Client: The target is a LytTR family transcriptional regulator from Flavobacteriaceae: MKPISANVAKHKTLPQDTKQQLEVFNGKKNLFVKHSEIAIIYLSENIVWIQTLDYQKLHTNQSLAKLTDVLSPKHFFRLNRQVITSRKIVKGYSRLDYQKLEVLINDDFSSGLNLIVSKYNSPSFKKWLTNSS

My starting design is an 84-residue minibinder: DEEDEEEYKRKKKEYFYIALKEWDRAQRNFRRQMRKKKSGKGRKAARKEYQRADNSIEREFKRKLRRLRRRIRARRRRRRRRRQ

A model of the two together, with the target as the first chain:
Amino acid sequence: MKPISANVAKHKTLPQDTKQQLEVFNGKKNLFVKHSEIAIIYLSENIVWIQTLDYQKLHTNQSLAKLTDVLSPKHFFRLNRQVITSRKIVKGYSRLDYQKLEVLINDDFSSGLNLIVSKYNSPSFKKWLTNSS
Amino acid sequence: DEEDEEEYKRKKKEYFYIALKEWDRAQRNFRRQMRKKKSGKGRKAARKEYQRADNSIEREFKRKLRRLRRRIRARRRRRRRRRQ
């Protein structure tokens, strides 16, 4: 009877828990992680790592480009070629020379990551950060 | 060459699985500490301990890869010298 199983309520009331899962791996194990559980995604040594808010360390075979396409831009921002951050861990930013920004994130997740936003993406990042939706 | 590339991929996968096991152990220990600790200071200490473990594991993984790359590079140089 109803062809739409897409409940608009899930997009407005829940953190996208049904359609919004990502297949990930912990070595040989296939797992699924809700988008809402993702703290940060980064590329290092040709591995796309995912850290969750509860501190799981996982990986995926999907590229950062593909992940940018599937993750909600309301909740995620690609800082550069190596890092996608969730909104949940961003604390702010520092201004750098040449109109770049260094993004400040929850210390639990920041070790050794390139958190720099280019001059060209800085206005988009600032707009994204202040988006109240 | 092809043999060097295959060795790199195989060893990288080996080092990766070692690191994953150590992360799993560190994550289990961290979750246990967070259940046990009730104060804000206790929880902050547990998070800091986990971050130190995470950093150490990633640093060691990268170190192993650097050594592997150096060994392959040295072997390639020896092969080039033999060919004159």

Where does it sit?

Consultant: Every structure and outcome here is computed, not measured. Two binder helices cover target strands bearing Tyr42, Ile47, Trp49, Tyr55 and Lys57, and reach loops around target Glu45 and Asp107.

Client: Should I expect swapping binder Asp54 to Glu to boost binding?

Consultant: No, expect a decline. Asp54, on helix 2, forms a salt bridge with target Lys57. Glu keeps the charge, but the variant cannot be placed reliably, so the extra length may be the problem.

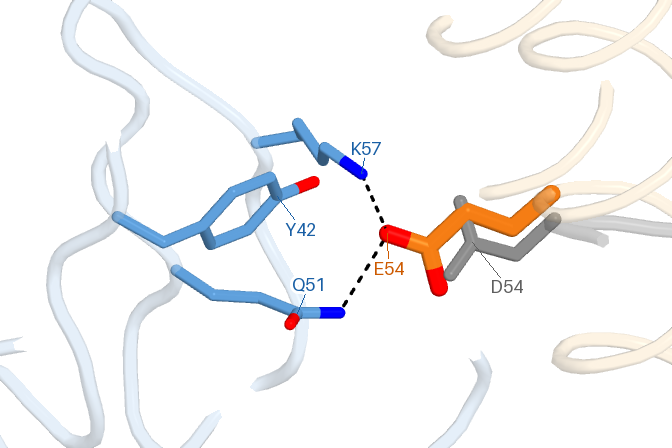
Binder Asp54 (gray) to Glu (orange), with target Tyr42, Gln51 and Lys57 in blue. Only one of the repeated predictions is pictured each time, with dashes for its possible hydrogen bonds; the text counts only contacts that most of the models share.

Client: Give a verdict on binder Glu58 to Met: tighter, looser, or the same?

Consultant: Tighter, by prediction. On helix 2, Glu58 hydrogen-bonds to target Tyr42 and pairs with Lys57. Met instead lies against Tyr42 and Trp49, suggesting that this aromatic patch prefers a flexible, nonpolar partner. Binder Arg31 also gains a salt bridge to target Asp54. This becomes the current lead.

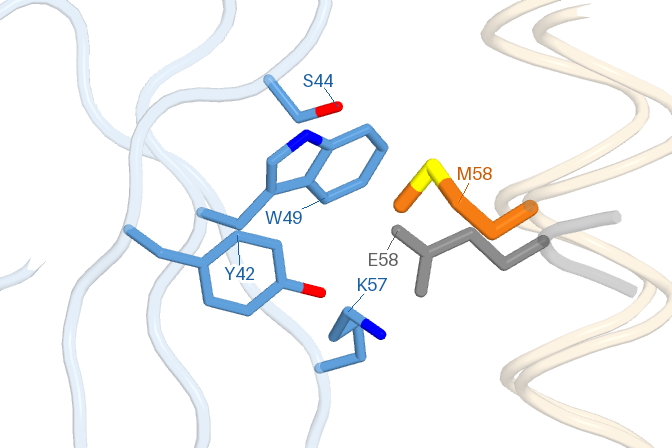
Binder Glu58 to Met, with target Tyr42, Ser44, Trp49 and Lys57.

Client: If binder Trp23 to Phe were the only difference from the current lead, would binding remain the same?

Consultant: No, predicted binding rises sharply, and Phe is kept. Both rings rest against target Trp49 and Lys57 from helix 1, so the contacts don't explain the gain. Perhaps the smaller ring fits more easily.

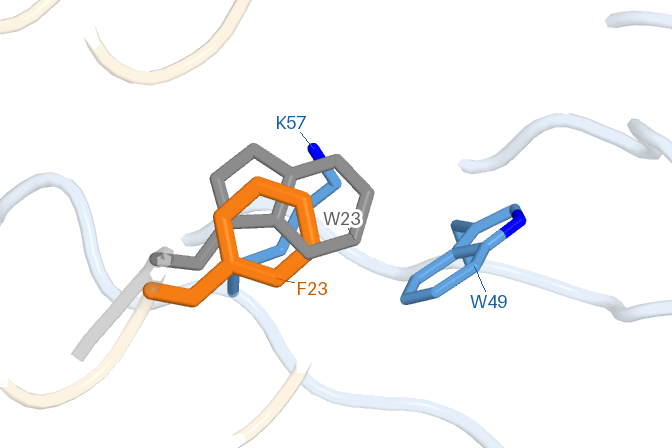
Binder Trp23 to Phe, with target Trp49 and Lys57.

Client: Should I expect a boost from binder Asn55 to Arg?

Consultant: No, expect about the same. Either helix 2 residue hydrogen-bonds to target Ser111. Arg adds packing there, and binder Tyr50 gains a hydrogen bond to target Gln51, without evident benefit. Asn stays.

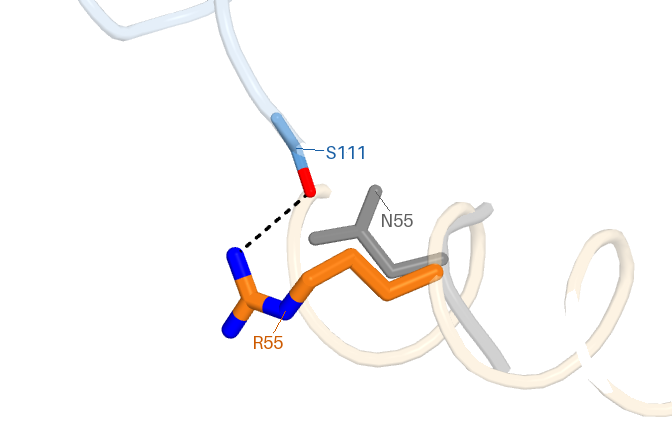
Binder Asn55 to Arg, with target Ser111.

Client: What's the verdict on binder Arg31 to Phe, Tyr50 to Ile and Met58 to Ala together?

Consultant: Much looser in the prediction, with no dependable placement. In the current lead, Arg31 on helix 1 pairs with target Asp54, Tyr50 on helix 2 contacts target Tyr55 and hydrogen-bonds to its backbone, and Met58 covers the aromatic patch. No single swap can be blamed.

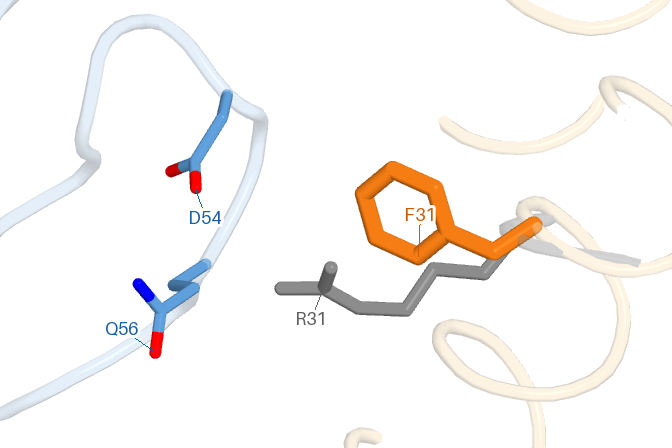
Binder Arg31 to Phe, with the variant overlaid on the earlier design's pose, beside target Asp54 and Gln56.

Client: With only binder Phe61 to Tyr, would binding stay the same?

Consultant: No, it is predicted to fall steeply. Phe61, on helix 2, meets target Glu45, Ile47 and Trp49. Tyr loses Trp49, possibly because accommodating its hydroxyl shifts the ring. Binder Leu20 gains contact with target Gly27, but binder Gln51 loses its hydrogen bond to the target Asp107 backbone.

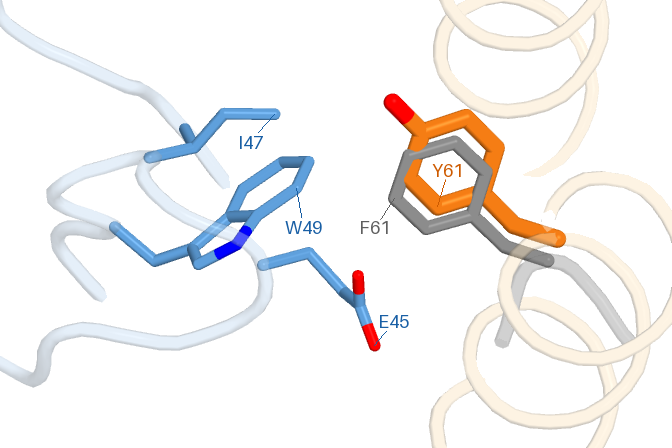
Binder Phe61 to Tyr, with target Glu45, Ile47 and Trp49.

Client: Is binder Asp54 to Gln likely to boost binding?

Consultant: No, expect weaker binding. Neutral Gln gives up the salt bridge and only grazes target Gln51, Tyr55 and Lys57. Together with the Glu variant, this suggests that both charge and short reach matter.

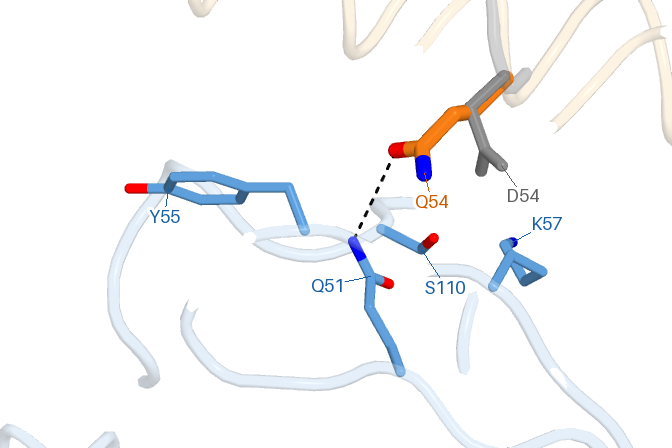
Binder Asp54 to Gln, with target Gln51, Tyr55, Lys57 and Ser110.

Client: Tighter, looser, or the same for binder Phe30 to Asp?

Consultant: About the same, as modelled, so Phe stays. This helix 1 position loses most of its contact with target Tyr55, while binder Arg47 trades a salt bridge with target Asp108 for a hydrogen bond to that tyrosine. The Phe ring seems dispensable.

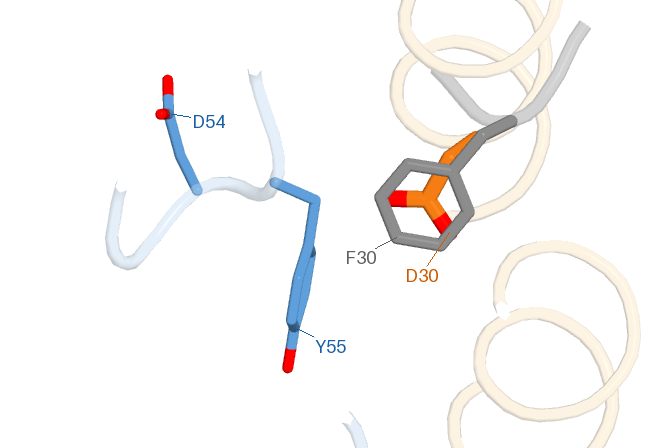
Binder Phe30 to Asp, with target Asp54 and Tyr55.

Client: Would binding be unchanged with binder Gln27 to Lys, Arg47 to Gln and Gln51 to Asp?

Consultant: No, a large drop is predicted, and the variant's position is uncertain. In the current lead, Gln27 on helix 1 touches target Gln56. On helix 2, Arg47 pairs with target Asp108, and Gln51 bonds to the target Asp107 backbone. Removing a positive charge and adding a negative one near that acidic loop may cause repulsion, though no swap is isolated.

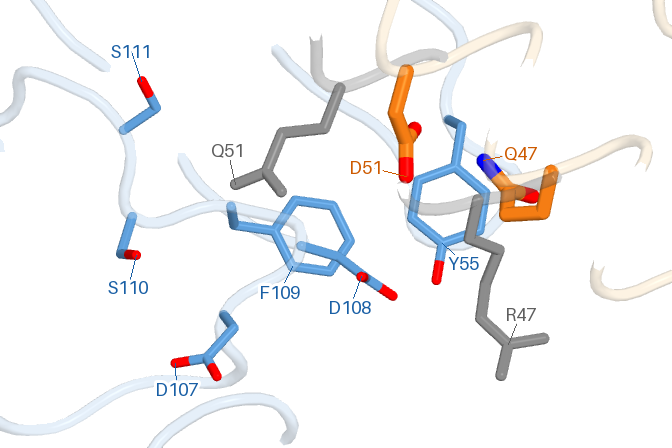
Binder Gln51 to Asp and Arg47 to Gln, with target Tyr55 and Asp107 through Ser111.

Client: Should I expect binder Lys62 to Glu to help?

Consultant: Yes, a boost is predicted, and it carries forward. On helix 2, Lys leans against target Glu45, whereas Glu hydrogen-bonds to target Ser44, plausibly a better-defined anchor. Binder Leu20 also shifts from target His59 to Gly27.

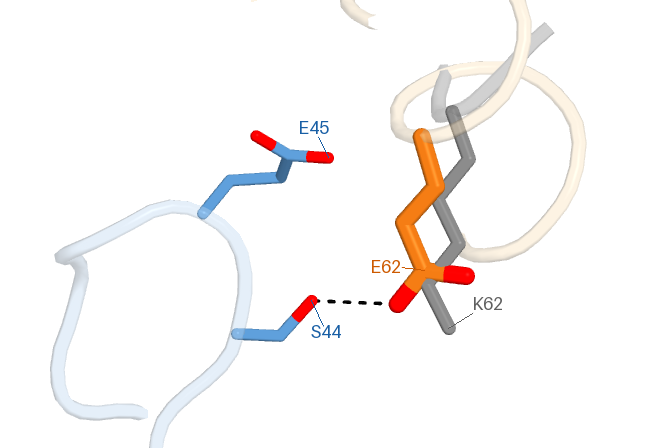
Binder Lys62 to Glu, with target Ser44 and Glu45.

Client: Your verdict on binder Tyr17 to Gln, Asp24 to Asn and Gln27 to His?

Consultant: Tighter, as computed, making this the current lead. Along helix 1, position 17 gives up packing against target Lys28 and just skims Gly27. Asn24 bonds to the backbone of target Asn26, which Asp hardly reaches. His27 keeps contact with target Gln56 and bonds to the target Asp54 backbone. Binder Leu20 regains target His59, and binder Asn55 adds a bond to the target Ser111 backbone. These hydrogen bonds may help, but the credit cannot be divided among the swaps.

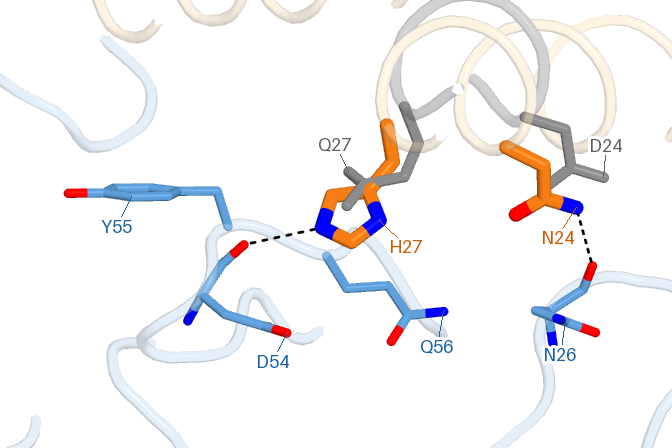
Binder Gln27 to His and Asp24 to Asn, with target Asn26, Asp54, Tyr55 and Gln56.

Client: If binder Leu20 to Ser were the only change, would binding hold steady?

Consultant: No, predicted binding decreases. From helix 1, Leu20 spans target Gly27, Trp49 and His59. Ser merely brushes target Asn26 and Gly27, and is probably too small and polar to cover those rings.

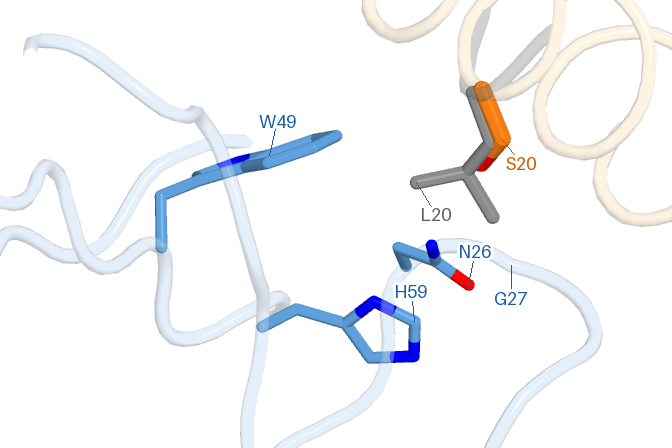
Binder Leu20 to Ser, with target Asn26, Gly27, Trp49 and His59.

Client: Should binder Arg80 to Ala strengthen binding?

Consultant: No, expect little change, so Arg stays. Neither residue has a lasting target contact from this end of helix 2. Binder Asn55 exchanges its bond to the target Ser111 backbone for packing, apparently without consequence.

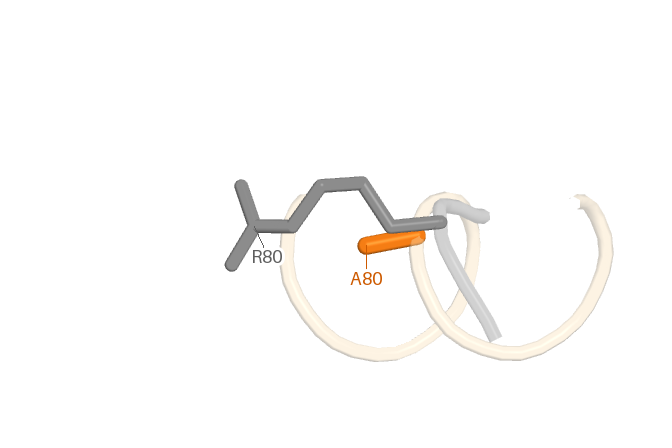
Binder Arg80 to Ala, with no target residue near enough to draw.

Client: How would you call binder Arg69 to Tyr: tighter, looser, or the same?

Consultant: Far looser, by prediction. Arg69, on helix 2, forms a salt bridge with target Glu45, while Tyr finds no stable partner, suggesting that the charge pair matters. Binder Leu20 also loses target Gly27, and binder Asn55 its bond to the target Ser111 backbone.

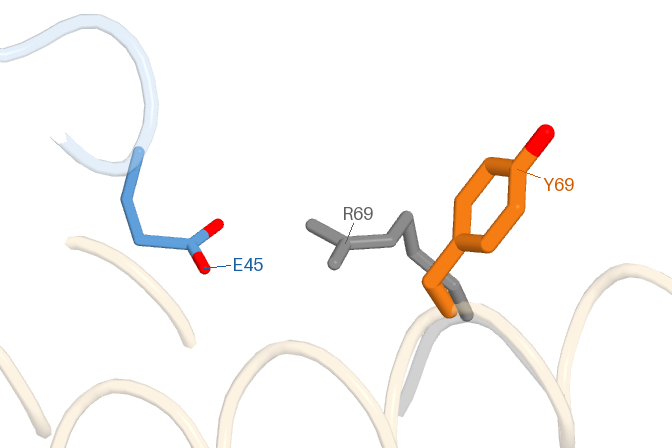
Binder Arg69 to Tyr, with target Glu45.

Client: Would binder Met58 to Trp alone leave binding as it is?

Consultant: No, modelled binding drops greatly, and no convincing arrangement emerges. The rigid double ring is probably too bulky for the space Met fills against target Tyr42 and Trp49.

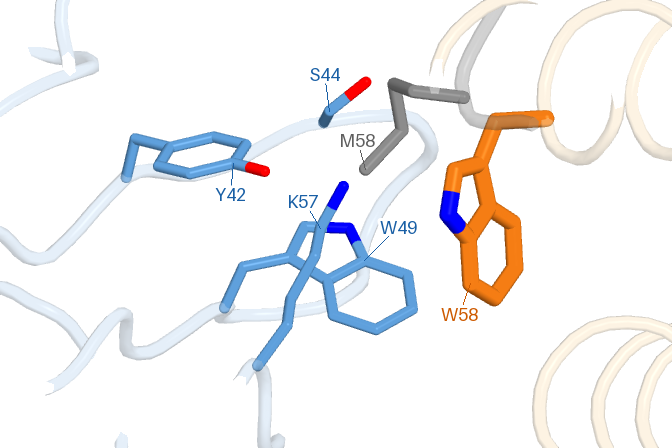
Binder Met58 to Trp, with target Tyr42, Ser44, Trp49 and Lys57.

Client: Can I expect a gain from binder Leu20 to Lys?

Consultant: No, expect a steep decline. Lys still touches target Gly27 and His59 and adds a hydrogen bond to the Gly27 backbone, but loses Trp49. As with Ser, losing nonpolar cover may hurt, and a partly buried charge could add to the cost.

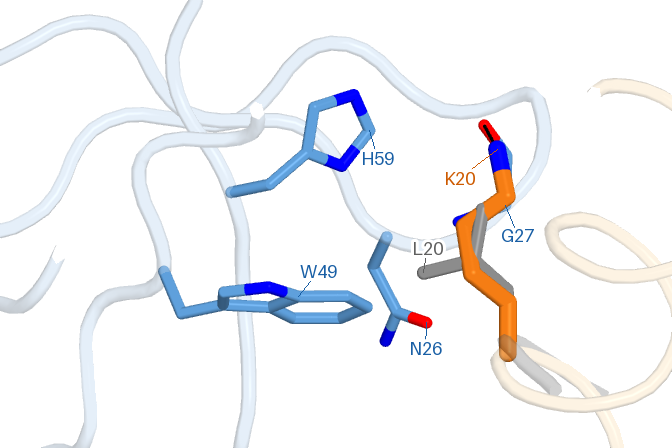
Binder Leu20 to Lys, with target Asn26, Gly27, Trp49 and His59.

Client: Which design comes out best?

Consultant: The one carrying Tyr17 to Gln, Trp23 to Phe, Asp24 to Asn, Gln27 to His, Glu58 to Met and Lys62 to Glu. Its interface is confidently modelled, and its predicted binding far exceeds the starting design's: DEEDEEEYKRKKKEYFQIALKEFNRAHRNFRRQMRKKKSGKGRKAARKEYQRADNSIMREFERKLRRLRRRIRARRRRRRRRRQ

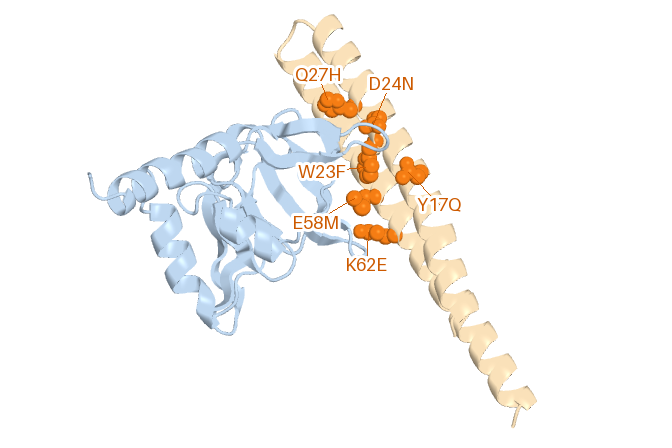
The final complex, with the target pale blue, the binder pale orange and side chains that differ from the start as orange spheres.

Client: So what does this target want from a binder?

Consultant: The predictions favor well-sized nonpolar side chains around target Trp49: binder Leu20, Phe23, Met58 and Phe61, beside the untested Phe16. Around that core, they favor a short acid at binder position 54 for target Lys57, Arg69 for target Glu45, and Glu62 for target Ser44. Binder Asn24 and His27 bond to the target backbone, though their support comes only from a combined swap. Binder positions 30, 55 and 80 tolerate the swaps tried.

Avoid Trp at binder positions 23 and 58, polar or charged groups in the core, lengthening or neutralizing binder Asp54, and giving up the Arg69 salt bridge.